# Reading binder edits against a bacterial DUF3127 domain-containing protein

Target, a bacterial DUF3127 domain-containing protein: MSFEVQGRLHEIFDEVQVSDKFRKREFVLEIPDGSFTQHVKFQLTQDKCGVVDQYKIGDEVKVNFNLSGKPFTKNGTTMYFTNLQAWRIENAGAATGAGKSNPSRAEQPATNSPFLTEEIDNDLPF

Starting minibinder: SNYANMSPETRELLRLAEEAVREAAKGPAGVDRIFARAVKKYSDGQLLFLADIVYFLLEEKRRQ

Co-folded model of the target and the binder:
């Protein structure tokens, strides 16, 4: 199922190499909801992991995503795993105020750190 | 657990997850082999589910 939502980039996580053939990257949107604010986590996959690099914390964005979920039952207990798979991110407004010529929150670090290296050993950290 | 009430697709993904967990004890190459086959057959949403299940099962095993 495909959906669209607008929010402010609240947090961008480092890319995770799930295996040598599959990578993901998560980010959180801050979304106004009446008198309170939702913090909603989305997943980018594969070559889409890089699309968030053109944005920074605080940017207003519009996200197109697929809603996916599957049940898993073990020992009589059922859990539900839900993912918000983002496949498009667009600028949605006056992102950082001064436009493209003036960075607003200082420059981001030049590189994304390797994120699995601290957790890679024998377990699949994610 | 009870797989009989699941779609054939979901049962296959769960079987792959259980295989990946068993192979993970031998090193990361086992999980890599499972995902290398899965990425050719399944959507990215299904792969996210597979990753979630593998992680859950590995964490459950670590606590035991």

All structures and effects on binding here are computed from a model's assessment of the interface, not measured.

## 1. D44S

What does D44S do in binder helix 3? It comes out level in the prediction. Serine keeps aspartate's hydrogen bond to target T45 and also touches Q85, suggesting the charge is dispensable. The parent sequence, meaning the best design so far, stays unchanged.

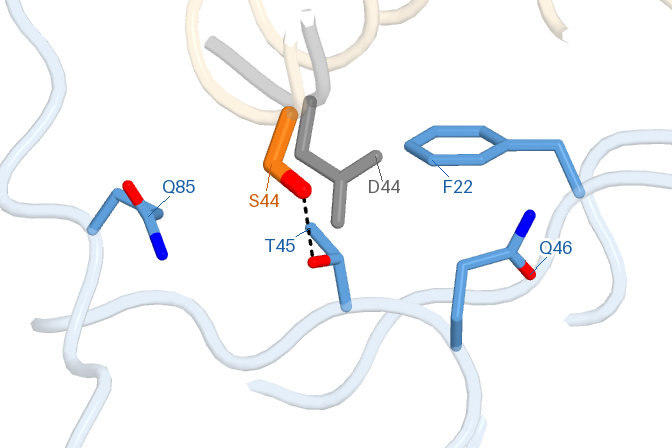
D44S near target T45 and Q85, with the old side chain gray, the new one orange and target residues blue. The close-ups each come from a single predicted structure, whose polar contacts are dashed; the text counts only contacts that most of the models share.

## 2. D32K+Y55F+F56A+L57Q

How does D32K+Y55F+F56A+L57Q fare across helices 2 and 3? It is inferior by the score and is dropped. In the parent sequence, D32 meets target S19 and D20, F56 covers target F72, M79 and F81, and L57 touches target F72 and K74. The variant cannot be placed reliably. Lost hydrophobic packing is plausible, but no single edit can be blamed.

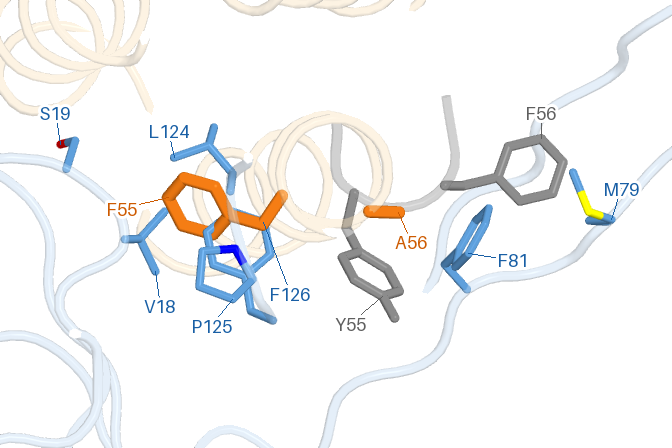
Y55F and F56A, overlaid on the parent's pose, near target V18, M79 and F81.

## 3. F49R

What follows from F49R in helix 3? The variant comes out behind in the prediction and is set aside. Phenylalanine rests against target K70 and F81. Arginine would bring a positive charge beside that lysine, which may explain why no dependable binding arrangement emerges.

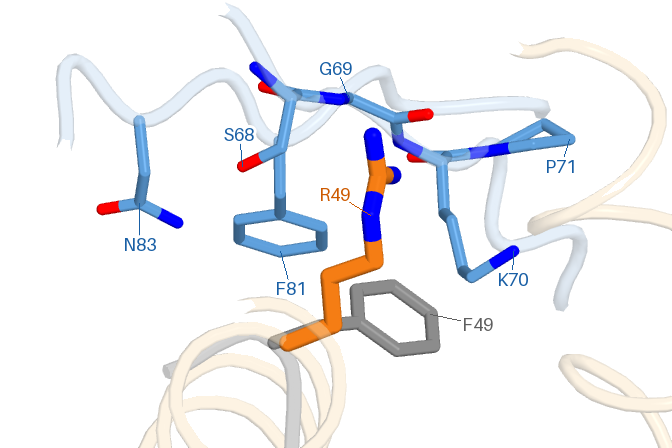
F49R, overlaid on the parent's pose, near target K70 and F81.

## 4. A51T

Does A51T, also in helix 3, make a difference? It comes out ahead in the prediction and enters the parent sequence. Alanine only grazes target V18, whereas threonine packs against it, probably filling a small gap.

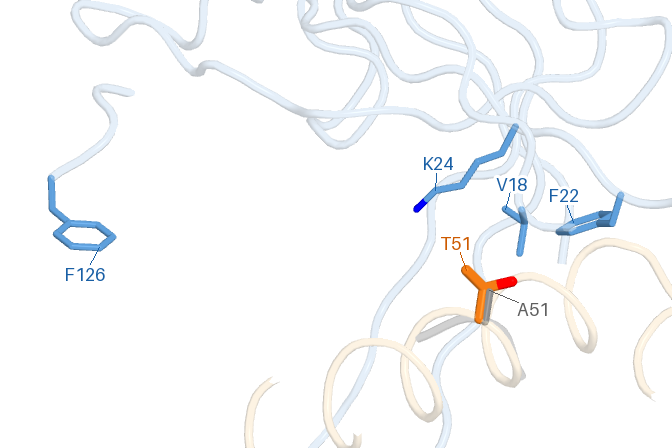
A51T near target V18, F22 and K24.

## 5. E60D

What happens when E60D shortens an acid late in helix 3? The prediction is about even, so E60 stays. Glutamate lies against target K74, which aspartate hardly reaches. Elsewhere, binder L13 gains contact with target K70 while binder F56 loses target F72, so the shifts may offset each other.

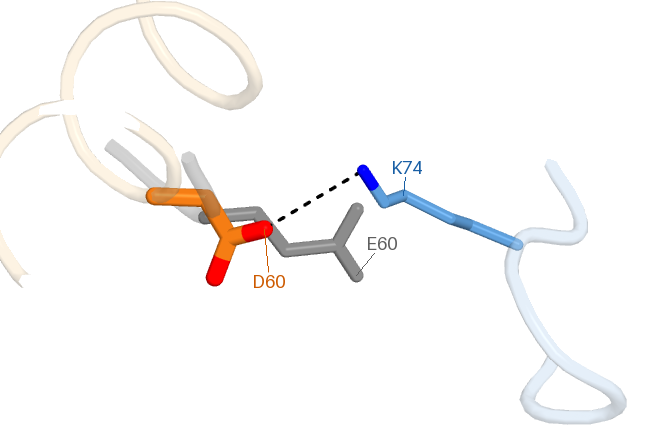
E60D near target K74, with the old binder overlaid on the new pose.

## 6. E9V+G45P+L48E+Y55F

Where does E9V+G45P+L48E+Y55F land? Far behind in the prediction, with no trustworthy pose, so it is discarded. Binder E9, G45 and Y55 have little contact in the parent sequence, but L48 nestles among target F22, K24, Q43, T45, N83 and Q85. Burying a charge there could be costly, as could proline in helix 3, though these edits are not separated.

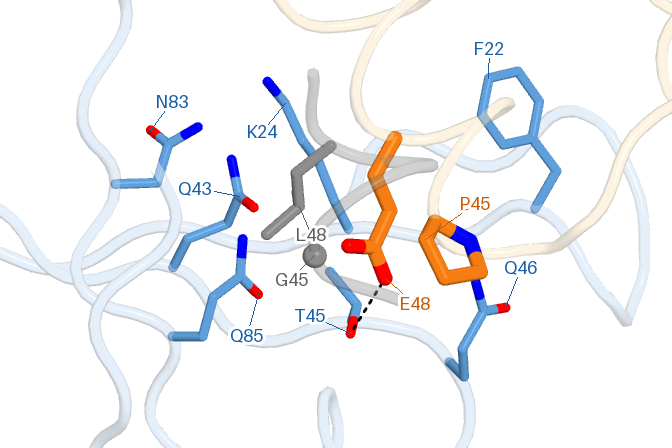
L48E and G45P near target F22, T45 and Q85.

## 7. L48V

How about L48V alone, exchanging one hydrophobic residue for another? It is far inferior by the score, and leucine stays. Valine retains target Q43 and N83 but loses F22, K24, T45 and Q85. This site appears to need leucine's reach as well as its nonpolar character.

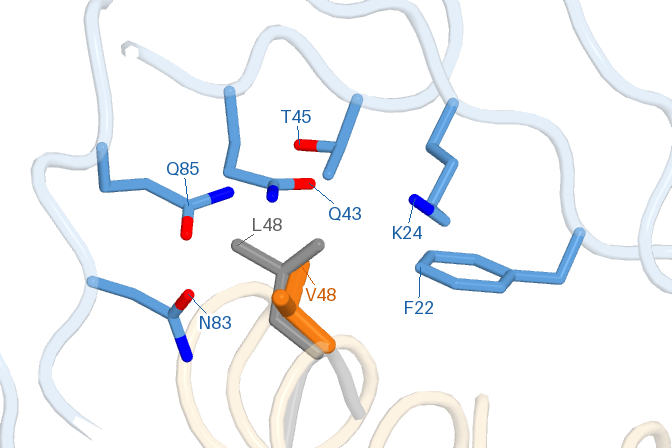
L48V among target F22, K24, Q43, T45, N83 and Q85.

## 8. Q46D

What does an acid do in helix 3 with Q46D? The variant comes out far ahead in the prediction and becomes the parent sequence. Glutamine merely brushes target K70, while aspartate forms a salt bridge with it. Binder L13 also gains packing against that lysine. The pairing of opposite charges likely drives the gain.

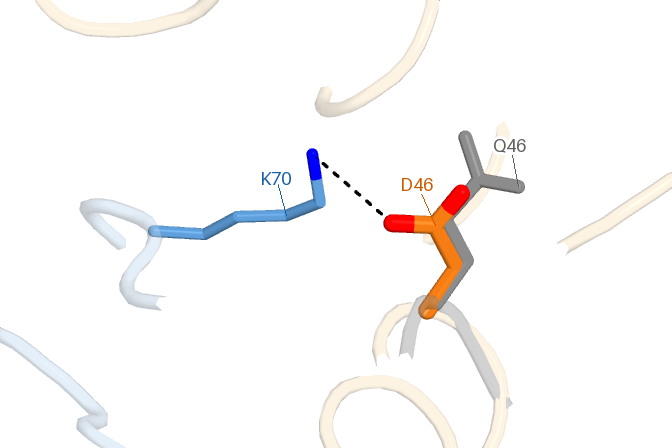
Q46D beside target K70.

## 9. G45E

Does adding a side chain next door with G45E matter? It roughly ties by the score, so glycine remains. Glycine skims target S68 and Q85; glutamate settles against S68, and binder F49 gains target S68, G69 and N83. Additional contacts need not improve predicted binding.

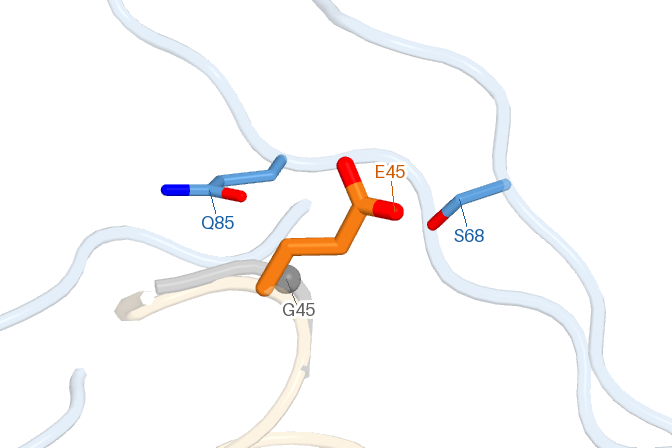
G45E near target S68 and Q85.

## 10. L48G

And removing a side chain with L48G? This falls far behind in the prediction and is not kept. The variant has no reliable placement. Glycine cannot reproduce leucine's packing across the target strands from F22 to Q85, and may also loosen helix 3. As with valine, insufficient reach fits the result.

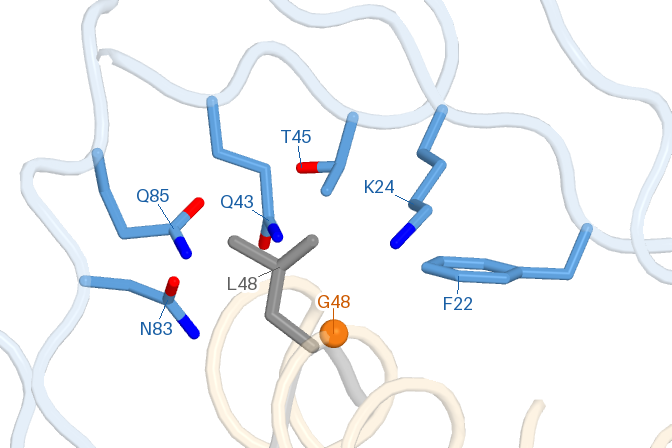
L48G near target F22, Q43, N83 and Q85.

## 11. L14V

What does L14V do in helix 1? It proves superior by the score and is carried forward. Both side chains contact target F72, while binder I53 gains contact with target F81. The smaller residue may let the helices settle differently, although its own contacts do not explain the gain.

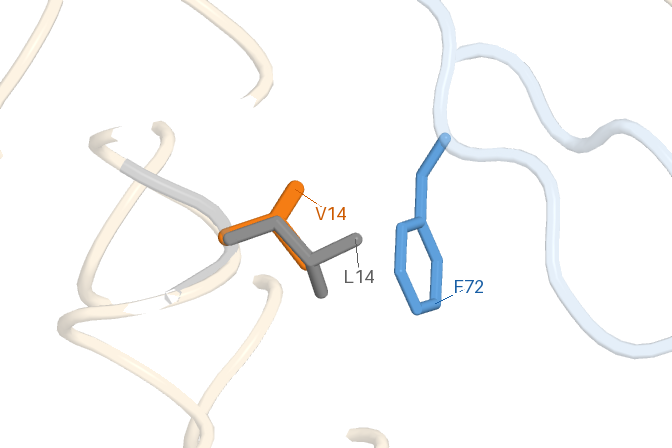
L14V beside target F72.

## 12. Y3D+V39L+I53V+V54Y

How does Y3D+V39L+I53V+V54Y compare? It comes out ahead in the prediction, and all four edits join the parent sequence. In helix 2, L39 keeps valine's contact with target K21 and adds F22. Binder V53 retains target F72 and F81, D3 newly grazes target T73, and position 54 still makes no lasting contact. Meanwhile, binder Y55 gains target V18 and binder L48 loses target F22. Leucine's extra length at 39 may help, but the credit belongs to the group.

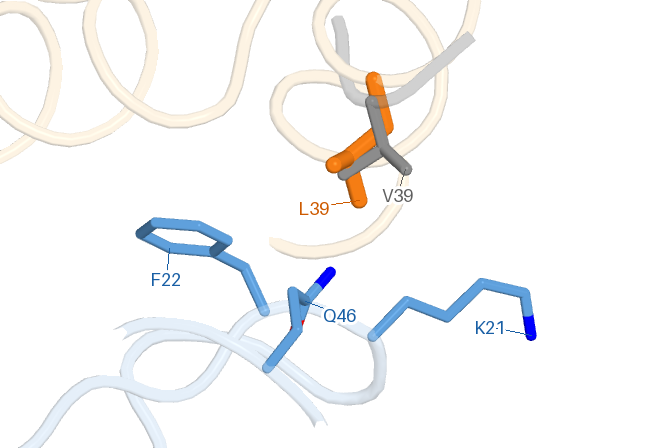
V39L near target K21 and F22.

## 13. N5F+L13W+D44Y+L57N

What comes of N5F+L13W+D44Y+L57N? It is inferior by the score, leaving the parent sequence intact. Binder W13 adds a hydrogen bond to the backbone of target P71, while F5 has no stable contact. Y44 trades the hydrogen bond to target T45 for packing against F22 and Q46. Binder N57 hydrogen-bonds to target K74 but gives up leucine's contact with F72. Packing shifts elsewhere too, so the cause remains unresolved.

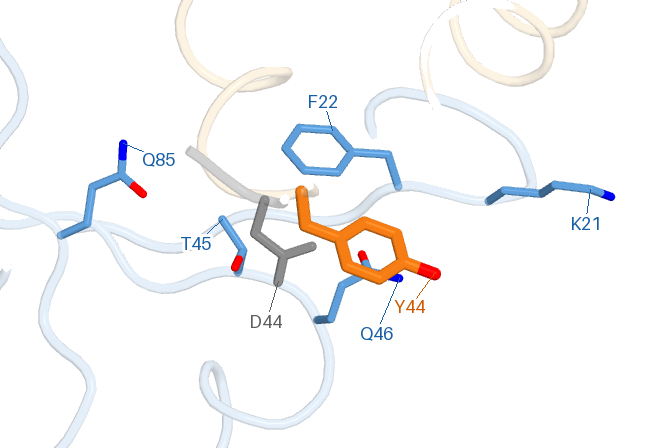
D44Y near target F22, T45 and Q46.

## 14. F56R

How does helix 3 respond to F56R? The variant lands far behind in the prediction and is rejected. Phenylalanine lies on target F72, M79 and F81, a hydrophobic patch that probably suits charged arginine poorly. The new pose is too uncertain to interpret.

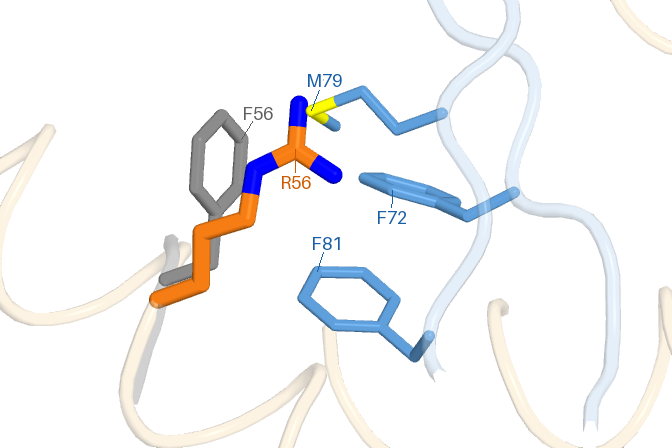
F56R, overlaid on the parent's pose, near target F72, M79 and F81.

## 15. D3P

What about D3P in the binder's opening loop? It is far inferior by the score, so aspartate stays. D3 only brushes target T73, which does not explain why the variant lacks a convincing pose. Proline might restrict the loop's shape.

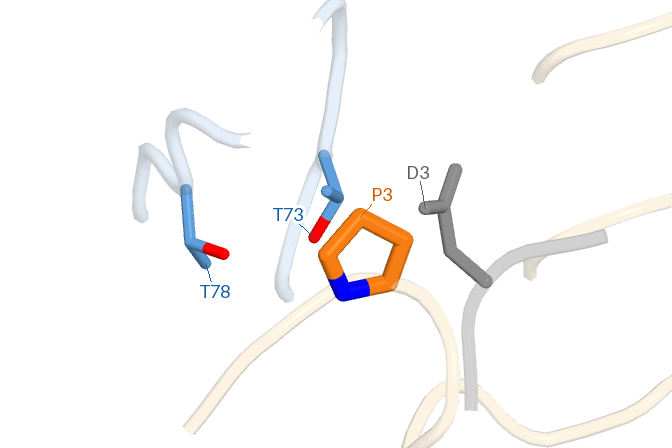
D3P, overlaid on the parent's pose, near target T73 and T78.

## 16. D3R

What if D3R reverses the charge instead? It too comes out far behind in the prediction and is dropped, again without a dependable pose. Proline's rigidity cannot explain both results, and earlier parent sequences dock with tyrosine here, so an acid is not always required. The faint contact with target T73 leaves this sensitivity unexplained.

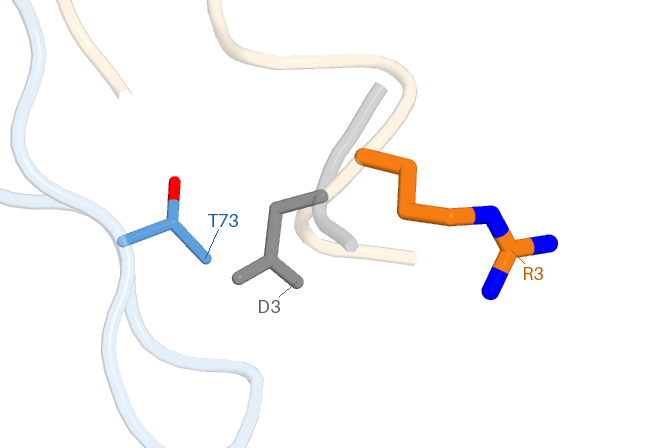
D3R, overlaid on the parent's pose, near target T73.

## 17. N5L

Does N5L in the same loop change the picture? It is about level by the score and is not adopted. Leucine rests on target P71 and T78, which asparagine scarcely meets, and binder E9 gains a salt bridge to target K70. These additions bring no clear predicted benefit.

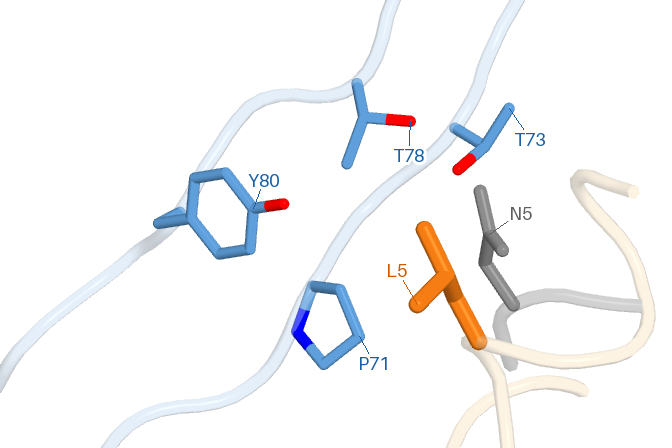
N5L near target P71 and T78.

## What the predictions favor

The best design overall is: SNDANMSPETRELVRLAEEAVREAAKGPAGVDRIFARALKKYSDGDLLFLTDVYYFLLEEKRRQ

It carries Y3D+L14V+V39L+Q46D+A51T+I53V+V54Y and comes out far ahead of the start in the prediction, with a confidently modelled interface.

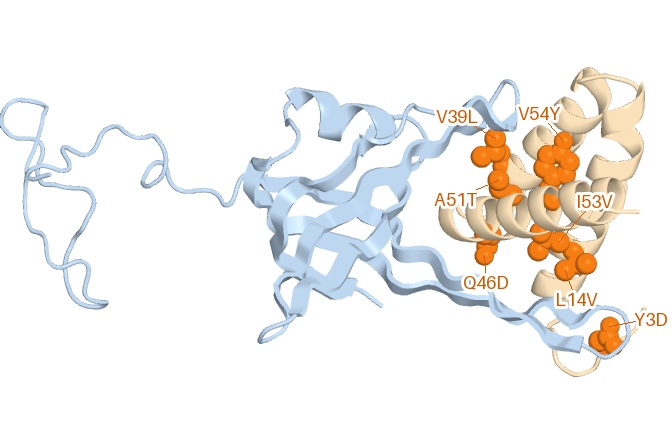
The final complex, with the target pale blue, the binder pale orange and side chains that differ from the start as orange spheres.

Binder helix 3 carries most of the interface. The predictions favor leucine at 48 to span the target strands around Q43, T45 and N83, and phenylalanines at 49 and 56 against target F72 and F81. They also favor aspartate at 46 to pair with target K70 and threonine at 51 to reach target V18. At 44, either aspartate or serine supplies the hydrogen bond to target T45.

The other helices add nonpolar support: valine at 14 against target F72, and leucine at 39, tested only in combination, against target K21 and F22.

The predictions disfavor shortening binder L48, putting arginine at 49 or 56, and placing proline or arginine at 3, even though that position makes little contact with the target.